Scientist: What is the target, and where does the antibody sit?

Colleague: It is an acyl carrier protein from Rhodospirillales. The antibody Fv is modelled against a stretch of helices and loops rich in acidic side chains. The structures and outcomes all come from computation, with nothing measured experimentally.

Scientist: The target sequence is: MHTLKRLMNVFSTVLEIDDETTIKNLEYNTIPKWDSVGHMQLIAAIETEFDILMETEQIIDMNCFDMACSILGDHGIDNITRK

The starting antibody is: VH: EVQLQQSGPELVKPGASVKMSCKASGYTLTTYLMHWVKQKPGQGLEWIGYINQKRGEIKYNEKFKGKATLTSDKSSSTAYMELSSLTSEDSAVYYCARRSGRRYWGQGTLVTVSA VL: DIVMTQSPATLSVTPGDRVSLSCRASQSLYYSLHWYRQKSHESPRLLIKYAHIQVSGIPSRFSGSGSGSDFTLSINSVEPEDVGVYYCQNSLNGPMTFGSGTKLEIK

Predicted complex (target, then binder):
């Protein structure tokens, strides 16, 4: 499965949002489901999906979908964006 | 605090090989990518490759395939790079770098290739 | 392969000047762009991560902007200690791709 789609599915499942455009424009702590509790649930789900362990600084930095893509790149997760 | 401590400078002859080390402390090496970067005197930074111990993945810049060999030892939290068939073009400072979190860099290992 | 293009190659300034350093990527990086300063005989030091996030301990005169493929590092009042070479670095995929650097000099 394409890496971008896998990440989108994790966001969709944890945040209970089906619309990909909404997810792509969403920011931490701007909706009730993505508060500090939802954030840690999202982190854990990403860690499980991609078999990675995030550092404290990465957890703090991940405030939107595009930032999550960037952080996955730091863990060597390829094919998040292809051109 | 995370630190990347690199092995000391090397003075080597053309045609020889050299193996340098990068010891990580403050975390396990197997969780993160360890990158290697070359910098010739007065020049820019050139990516050599990375090793990902957790996934068993090693990736090289095409320019360095056959020149550099990346390995690591999980038990000592140490990554290694070996450069083979040395020429004067290999004289440089070689950095190890970790790209996650605070993007830590080692202090560099100076390699001088001299007849 | 992602190509990083930095400009200008050299920037000669007077202390107190506001300067901007440019970095362009051959494809969209989202926020996967980081800025380093390297002083003589030192390893590179991270200034800005993810295009715009200031690193703890870095003077507030350094700021970053941009996303996608066009990024800027700004120094709003250059100090003599800012002499060095500035590199942008891409982290979108596994490779660490660097720009060619901008050398900052004091007149």
């Amino acid at each position: 499965m394409h890496t971008l789609k896998r990440l989108m599915n994790v966001f969709s499942t944890v945040l209970e949002i089906d619309d990909e455009t909404t997810i792509k424009n969403l920011e931490y702590n701007t909706i009730p489901k993505w508060d500090s509790v939802g954030h840690m649930q999202l982190i854990a789900a990403i860690e499980t999906e991609f078999d990675i362990l995030m550092e404290t600084e990465q957890i703090i930095d991940m405030n939107c979908f595009d930032m999550a893509c960037s952080i996955l790149g730091d863990h060597g997760i390829d094919n998040i964006t292809r051109k | 605090e995370v630190q990347l401590q690199q092995s000391g400078p090397e003075l080597v002859k053309p045609g020889a090989s050299v193996k340098m080390s990068c010891k990580a402390s403050g975390y396990t090496l197997t969780t993160y990518l360890m990158h290697w970067v070359k910098q010739k005197p007065g020049q820019g930074l050139e990516w050599i490759g990375y090793i990902n111990q957790k996934r068993g993945e090693i990736k090289y810049n095409e320019k360095f395939k056959g020149k550099a060999t990346l390995t690591s030892d999980k038990s000592s939290s140490t990554a290694y790079m070996e450069l083979s068939s040395l020429t004067s073009e290999d004289s440089a400072v070689y950095y190890c770098a970790r790209r996650s979190g605070r993007r830590y860099w080692g202090q560099g290992t100076l390699v001088t290739v001299s007849a | 392969d992602i190509v990083m293009t930095q400009s200008p190659a050299t920037l000669s300034v007077t202390p107190g000047d506001r300067v901007s350093l440019s970095c362009r990527a051959s494809q969209s990086l989202y926020y996967s762009l980081h800025w380093y300063r390297q002083k003589s005989h030192e390893s590179p030091r991270l200034l800005i991560k993810y295009a715009h996030i200031q690193v703890s301990g870095i003077p507030s005169r350094f700021s970053g902007s941009g996303s996608g493929s066009d990024f800027t590092l700004s120094i709003n009042s250059v100090e003599p200690e800012d002499v060095g070479v500035y590199y942008c670095q891409n982290s979108l995929n596994g490779p660490m791709t660097f720009g060619s650097g901008t050398k900052l000099e004091i007149k």

Numbering is sequential along each chain. Antibody residues are marked heavy or light, and unmarked ones belong to the target. What does heavy L33R + R55K do?

Colleague: It is predicted to be neutral, so the parent sequence stays. In CDR-H1, heavy R33 trades leucine's packing against H75 for contact with G76 and a salt bridge to D78. In CDR-H2, heavy K55 loses arginine's hydrogen bond to the D51 backbone, and heavy K54 loses its D51 salt bridge. Gains and losses may cancel.

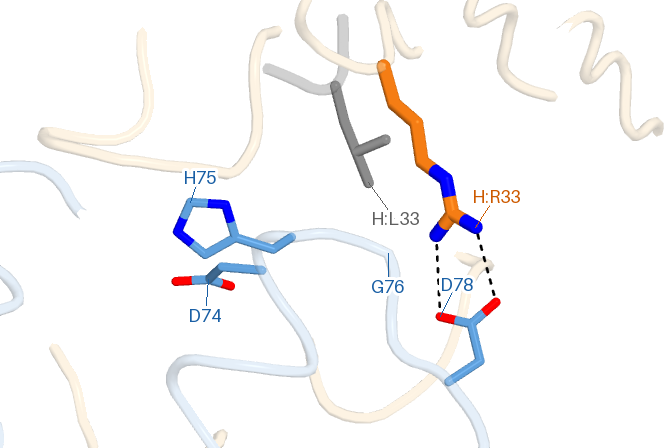
Heavy L33R beside D74, H75, G76 and D78, with the old side chain gray, the new one orange and target residues blue. In every panel, a dashed line is a polar contact in that particular model; the text follows the consensus of the predictions, so the two can differ.

Scientist: And heavy R99E + R102L, in CDR-H3?

Colleague: Computed binding is about unchanged. Heavy E99 gives up arginine's bonds to G73 and D74 and sits near the like-charged E55, while heavy position 102 hardly engages either way. The contacts don't explain why this is tolerated.

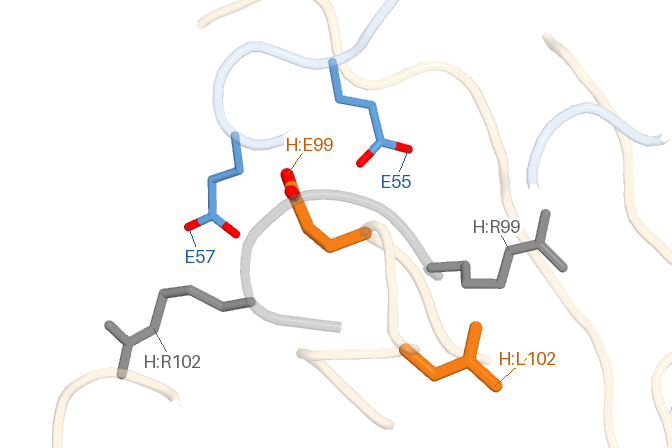
Heavy R99E + R102L near E55 and E57, with the old binder overlaid on the new pose.

Scientist: What about heavy S100R + light S32N?

Colleague: That candidate is predicted to weaken binding greatly. Heavy S100 hydrogen-bonds to E55, and light S32 fits against S70 with two hydrogen bonds. The larger replacements may not fit, but the complex cannot be modelled reliably, and neither swap can be blamed alone.

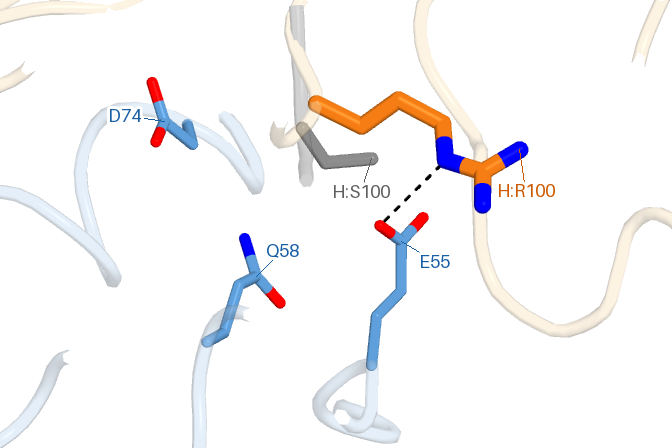
Heavy S100R with target E55, Q58 and D74.

Scientist: How does light S91Y fare, in CDR-L3?

Colleague: Computed binding goes down sharply. The serine only grazes S70, G73 and D74, so there may be too little room for a ring. No dependable structure confirms this.

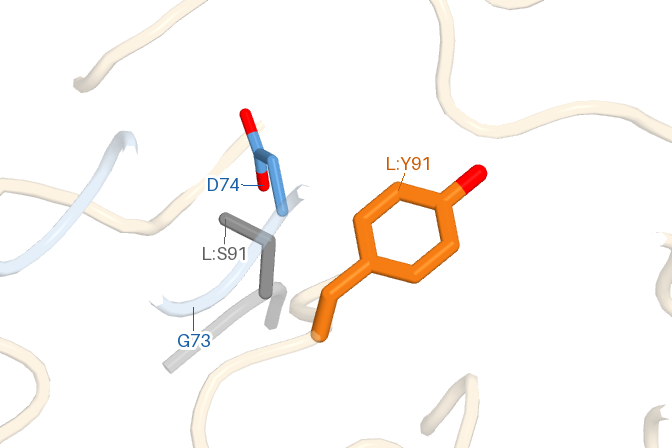
Light S91Y beside target G73 and D74.

Scientist: What happens with heavy K54H?

Colleague: It is predicted to be harmless, without being an improvement. Histidine keeps the hydrogen bond to the D51 backbone and replaces lysine's salt bridge with packing and another hydrogen bond, suggesting that a full charge is optional here.

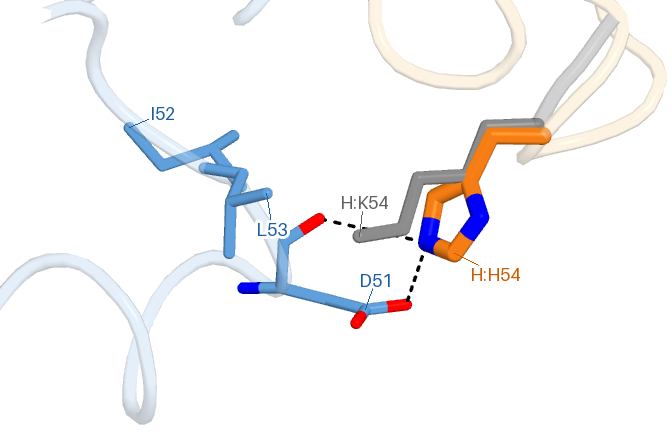
Heavy K54H with target D51, I52 and L53.

Scientist: And light Y30L, in CDR-L1?

Colleague: It comes out level in the prediction. Leucine rests against D66 as tyrosine does and also reaches C69 and T81, so the ring seems dispensable.

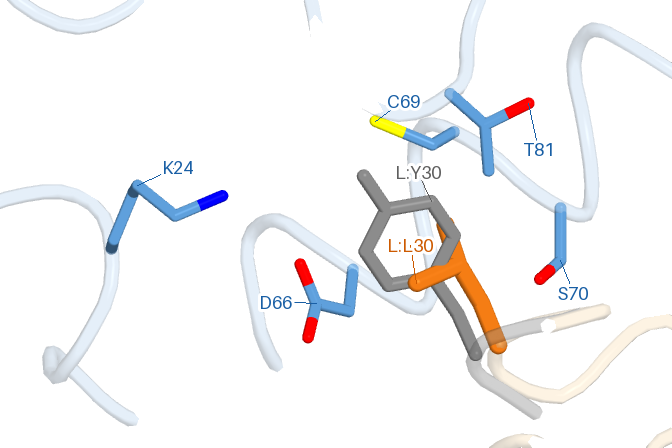
Light Y30L among target K24, D66, C69, S70 and T81.

Scientist: What does light S32E do?

Colleague: It is predicted to be deleterious. Glutamate's placement is uncertain, but both candidates that enlarge this serine fall behind, which suggests that its close fit against S70 needs a small side chain.

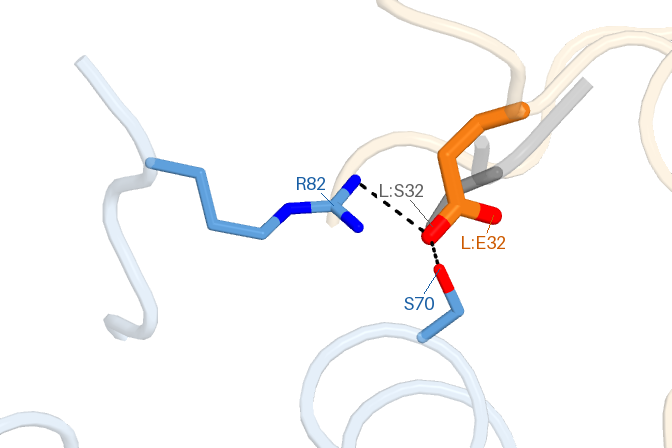
Light S32E with target S70 and R82.

Scientist: How about light L29V + Y30I?

Colleague: This pair is predicted to strengthen binding and becomes the parent sequence. Light position 29 still only brushes S70, and light I30 keeps tyrosine's contact with D66. Heavy E57 no longer sits near the like-charged D78, but that also happens in neutral candidates, so the contacts leave the gain unexplained.

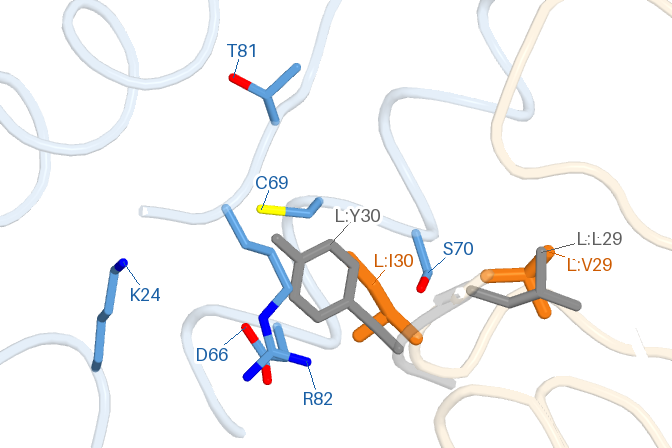
Light L29V + Y30I with target K24, D66, C69, S70, T81 and R82.

Scientist: On that parent, what about heavy G101S + light Y31H?

Colleague: It comes out behind in the prediction. Heavy S101 finds no lasting partner, where glycine skims E55. Light H31 still lies against D66 and M67 but lacks the hydrogen bond from the tyrosine's backbone to S70. Either swap could contribute.

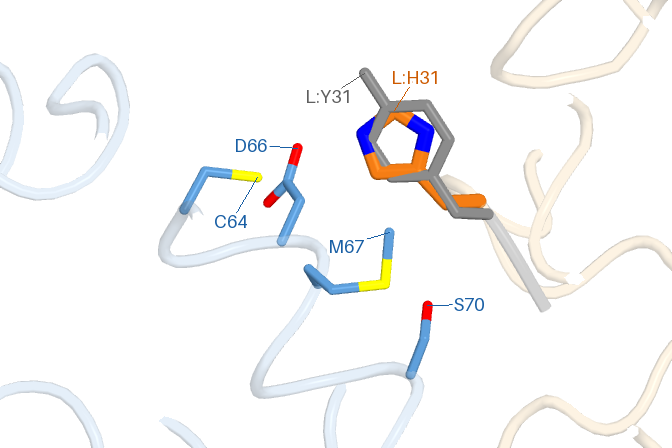
Light Y31H with target C64, D66, M67 and S70.

Scientist: What does heavy R99P do?

Colleague: Computed binding goes up, and the swap joins the parent sequence. Proline keeps contact with D74 while giving up the salt bridge to it and the hydrogen bond to the G73 backbone. Heavy Y32 gains packing and a hydrogen bond with E55, and heavy L33 reaches D74. Proline restricts the backbone and may hold CDR-H3 in a suitable shape. Since glutamate is also tolerated here, arginine's charge probably adds little.

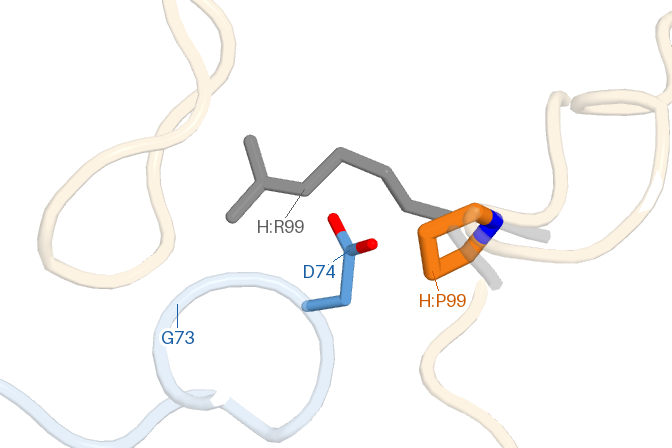
Heavy R99P beside target G73 and D74.

Scientist: And heavy G101S by itself?

Colleague: It is predicted to be neutral and is not kept. Serine retains glycine's backbone hydrogen bond to E55, adds one from its hydroxyl and touches E57, which now pairs with heavy R102. The cost of stripping water from polar groups may offset the new bonds.

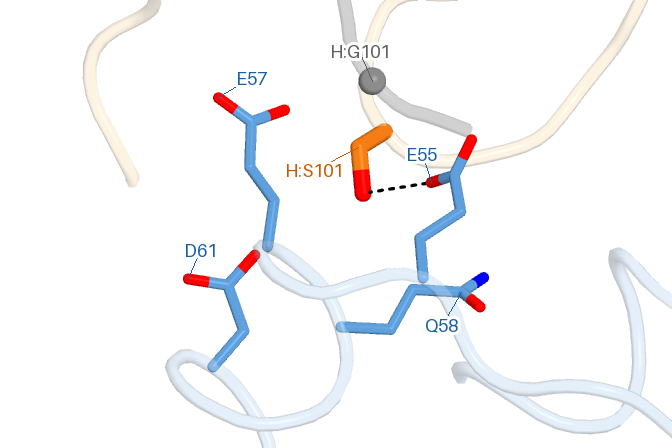
Heavy G101S with target E55, E57, Q58 and D61.

Scientist: What about heavy G101S + light Y31H now that the proline is present?

Colleague: The pair is predicted to be harmful. Heavy S101 adds hydrogen bonds to Q58 and D61, but light H31 and light S32 each lose one to S70. Because heavy G101S alone is neutral on this parent, the histidine is the likely cause, perhaps by unsettling CDR-L1.

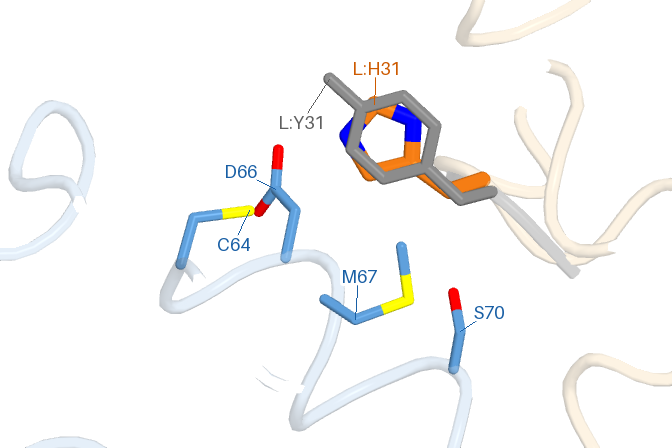
Light Y31H near target C64, D66, M67 and S70.

Scientist: How does light I53K + N93D fare?

Colleague: Computed binding goes down. In CDR-L2, light K53 keeps isoleucine's contact with D61 and adds M67, without forming a salt bridge. In CDR-L3, light D93 loses asparagine's hydrogen bonds to the N79 and I80 backbone and most of its contact with D78. Aspartate lacks the amide's hydrogen-bond donor and may be repelled by D78, though the swaps are not tested separately.

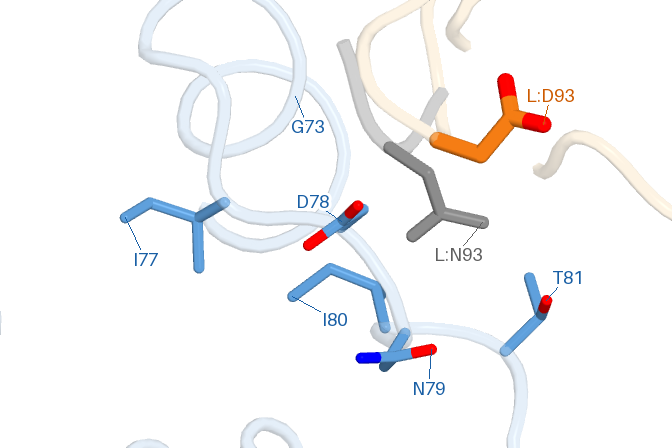
Light N93D with target G73, I77, D78, N79, I80 and T81.

Scientist: And heavy Y32I + heavy G101S + light V29I?

Colleague: That candidate comes out ahead in the prediction and becomes the parent sequence. Heavy I32 gives up tyrosine's hold on E55, but heavy T31 now hydrogen-bonds to E55 and heavy T30 engages L53. Heavy S101 adds hydrogen bonds to E55 and E57, while light I29, like valine, scarcely meets S70. Salt bridges from heavy K54 to D51 and heavy R98 to E55 disappear. The heavy loops may settle better around E55, but no single swap can take the credit.

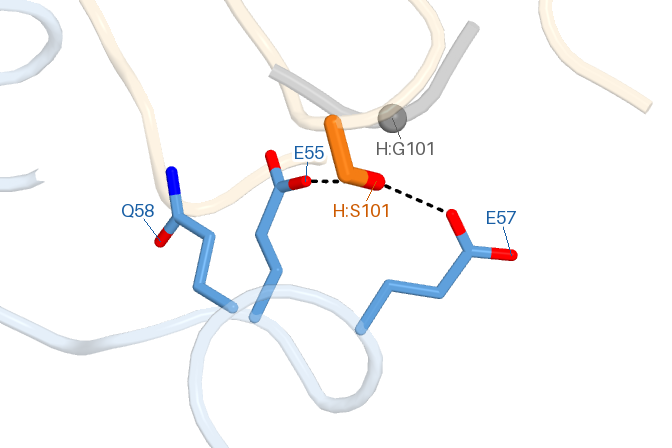
Heavy G101S with target E55, E57 and Q58.

Scientist: What does light S91N do?

Colleague: Computed binding stays about the same, so the serine remains. Asparagine turns a marginal contact with D74 into a hydrogen bond, while heavy T30 and heavy T31 lose some contacts. This position seems to accept a modest polar group far more readily than tyrosine.

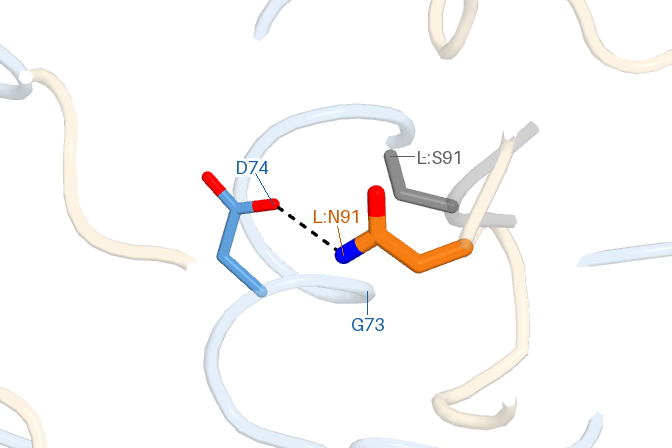
Light S91N beside target G73 and D74.

Scientist: And light K49H, in the framework?

Colleague: It is predicted to weaken binding. Lysine forms salt bridges with both E57 and D61, whereas histidine hardly reaches D61, probably because it is shorter and mostly uncharged. Heavy K54 regains its D51 salt bridge, apparently without making up the loss.

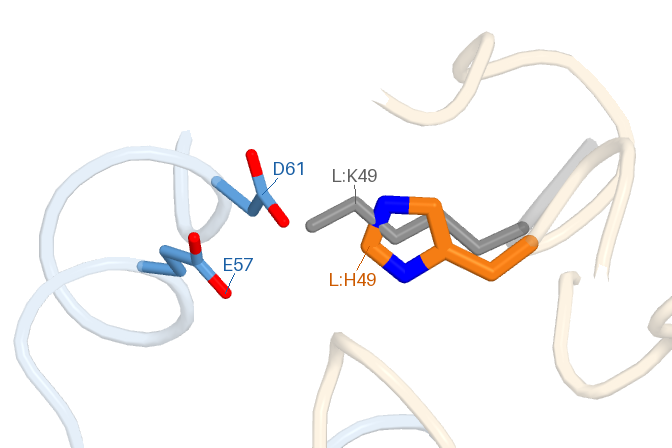
Light K49H with target E57 and D61.

Scientist: Which design is best overall?

Colleague: The one carrying heavy Y32I + R99P + G101S and light L29I + Y30I. It comes out far ahead of the start in the prediction, with a confidently modelled interface.

Its sequence is: VH: EVQLQQSGPELVKPGASVKMSCKASGYTLTTILMHWVKQKPGQGLEWIGYINQKRGEIKYNEKFKGKATLTSDKSSSTAYMELSSLTSEDSAVYYCARPSSRRYWGQGTLVTVSA VL: DIVMTQSPATLSVTPGDRVSLSCRASQSIIYSLHWYRQKSHESPRLLIKYAHIQVSGIPSRFSGSGSGSDFTLSINSVEPEDVGVYYCQNSLNGPMTFGSGTKLEIK

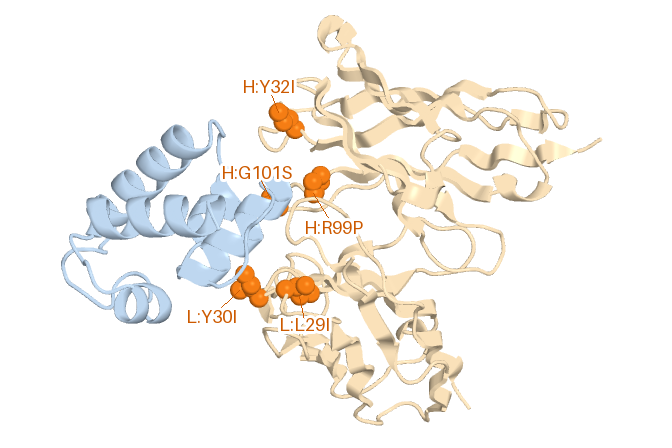
The final complex, with the target pale blue, the binder pale orange and side chains that differ from the start as orange spheres.

Scientist: So what does this target want from a binder?

Colleague: The predictions favor a light chain fitted closely against the helical surface around S70: tyrosine at light 31, a small serine at light 32 and a compact polar residue at light 91. They favor lysine at light 49 for E57 and D61, and probably asparagine at light 93 for the N79 and I80 backbone. Branched hydrophobic residues do well together at light 29 and 30. Light Y50 covers M67, S70 and I71, and heavy R103 pairs with D74, though neither is varied.

On the heavy chain, the predictions favor proline at 99 against D74 and, as part of a combination, isoleucine at 32 with hydroxyls at 31 and 101 around E55. They argue against bulk at light 32 or 91, histidine at light 31 or 49, and probably an acid facing D78. Although the site is acidic, positive charge appears to matter only in particular places, and extra hydrogen bonds alone do not ensure stronger predicted binding.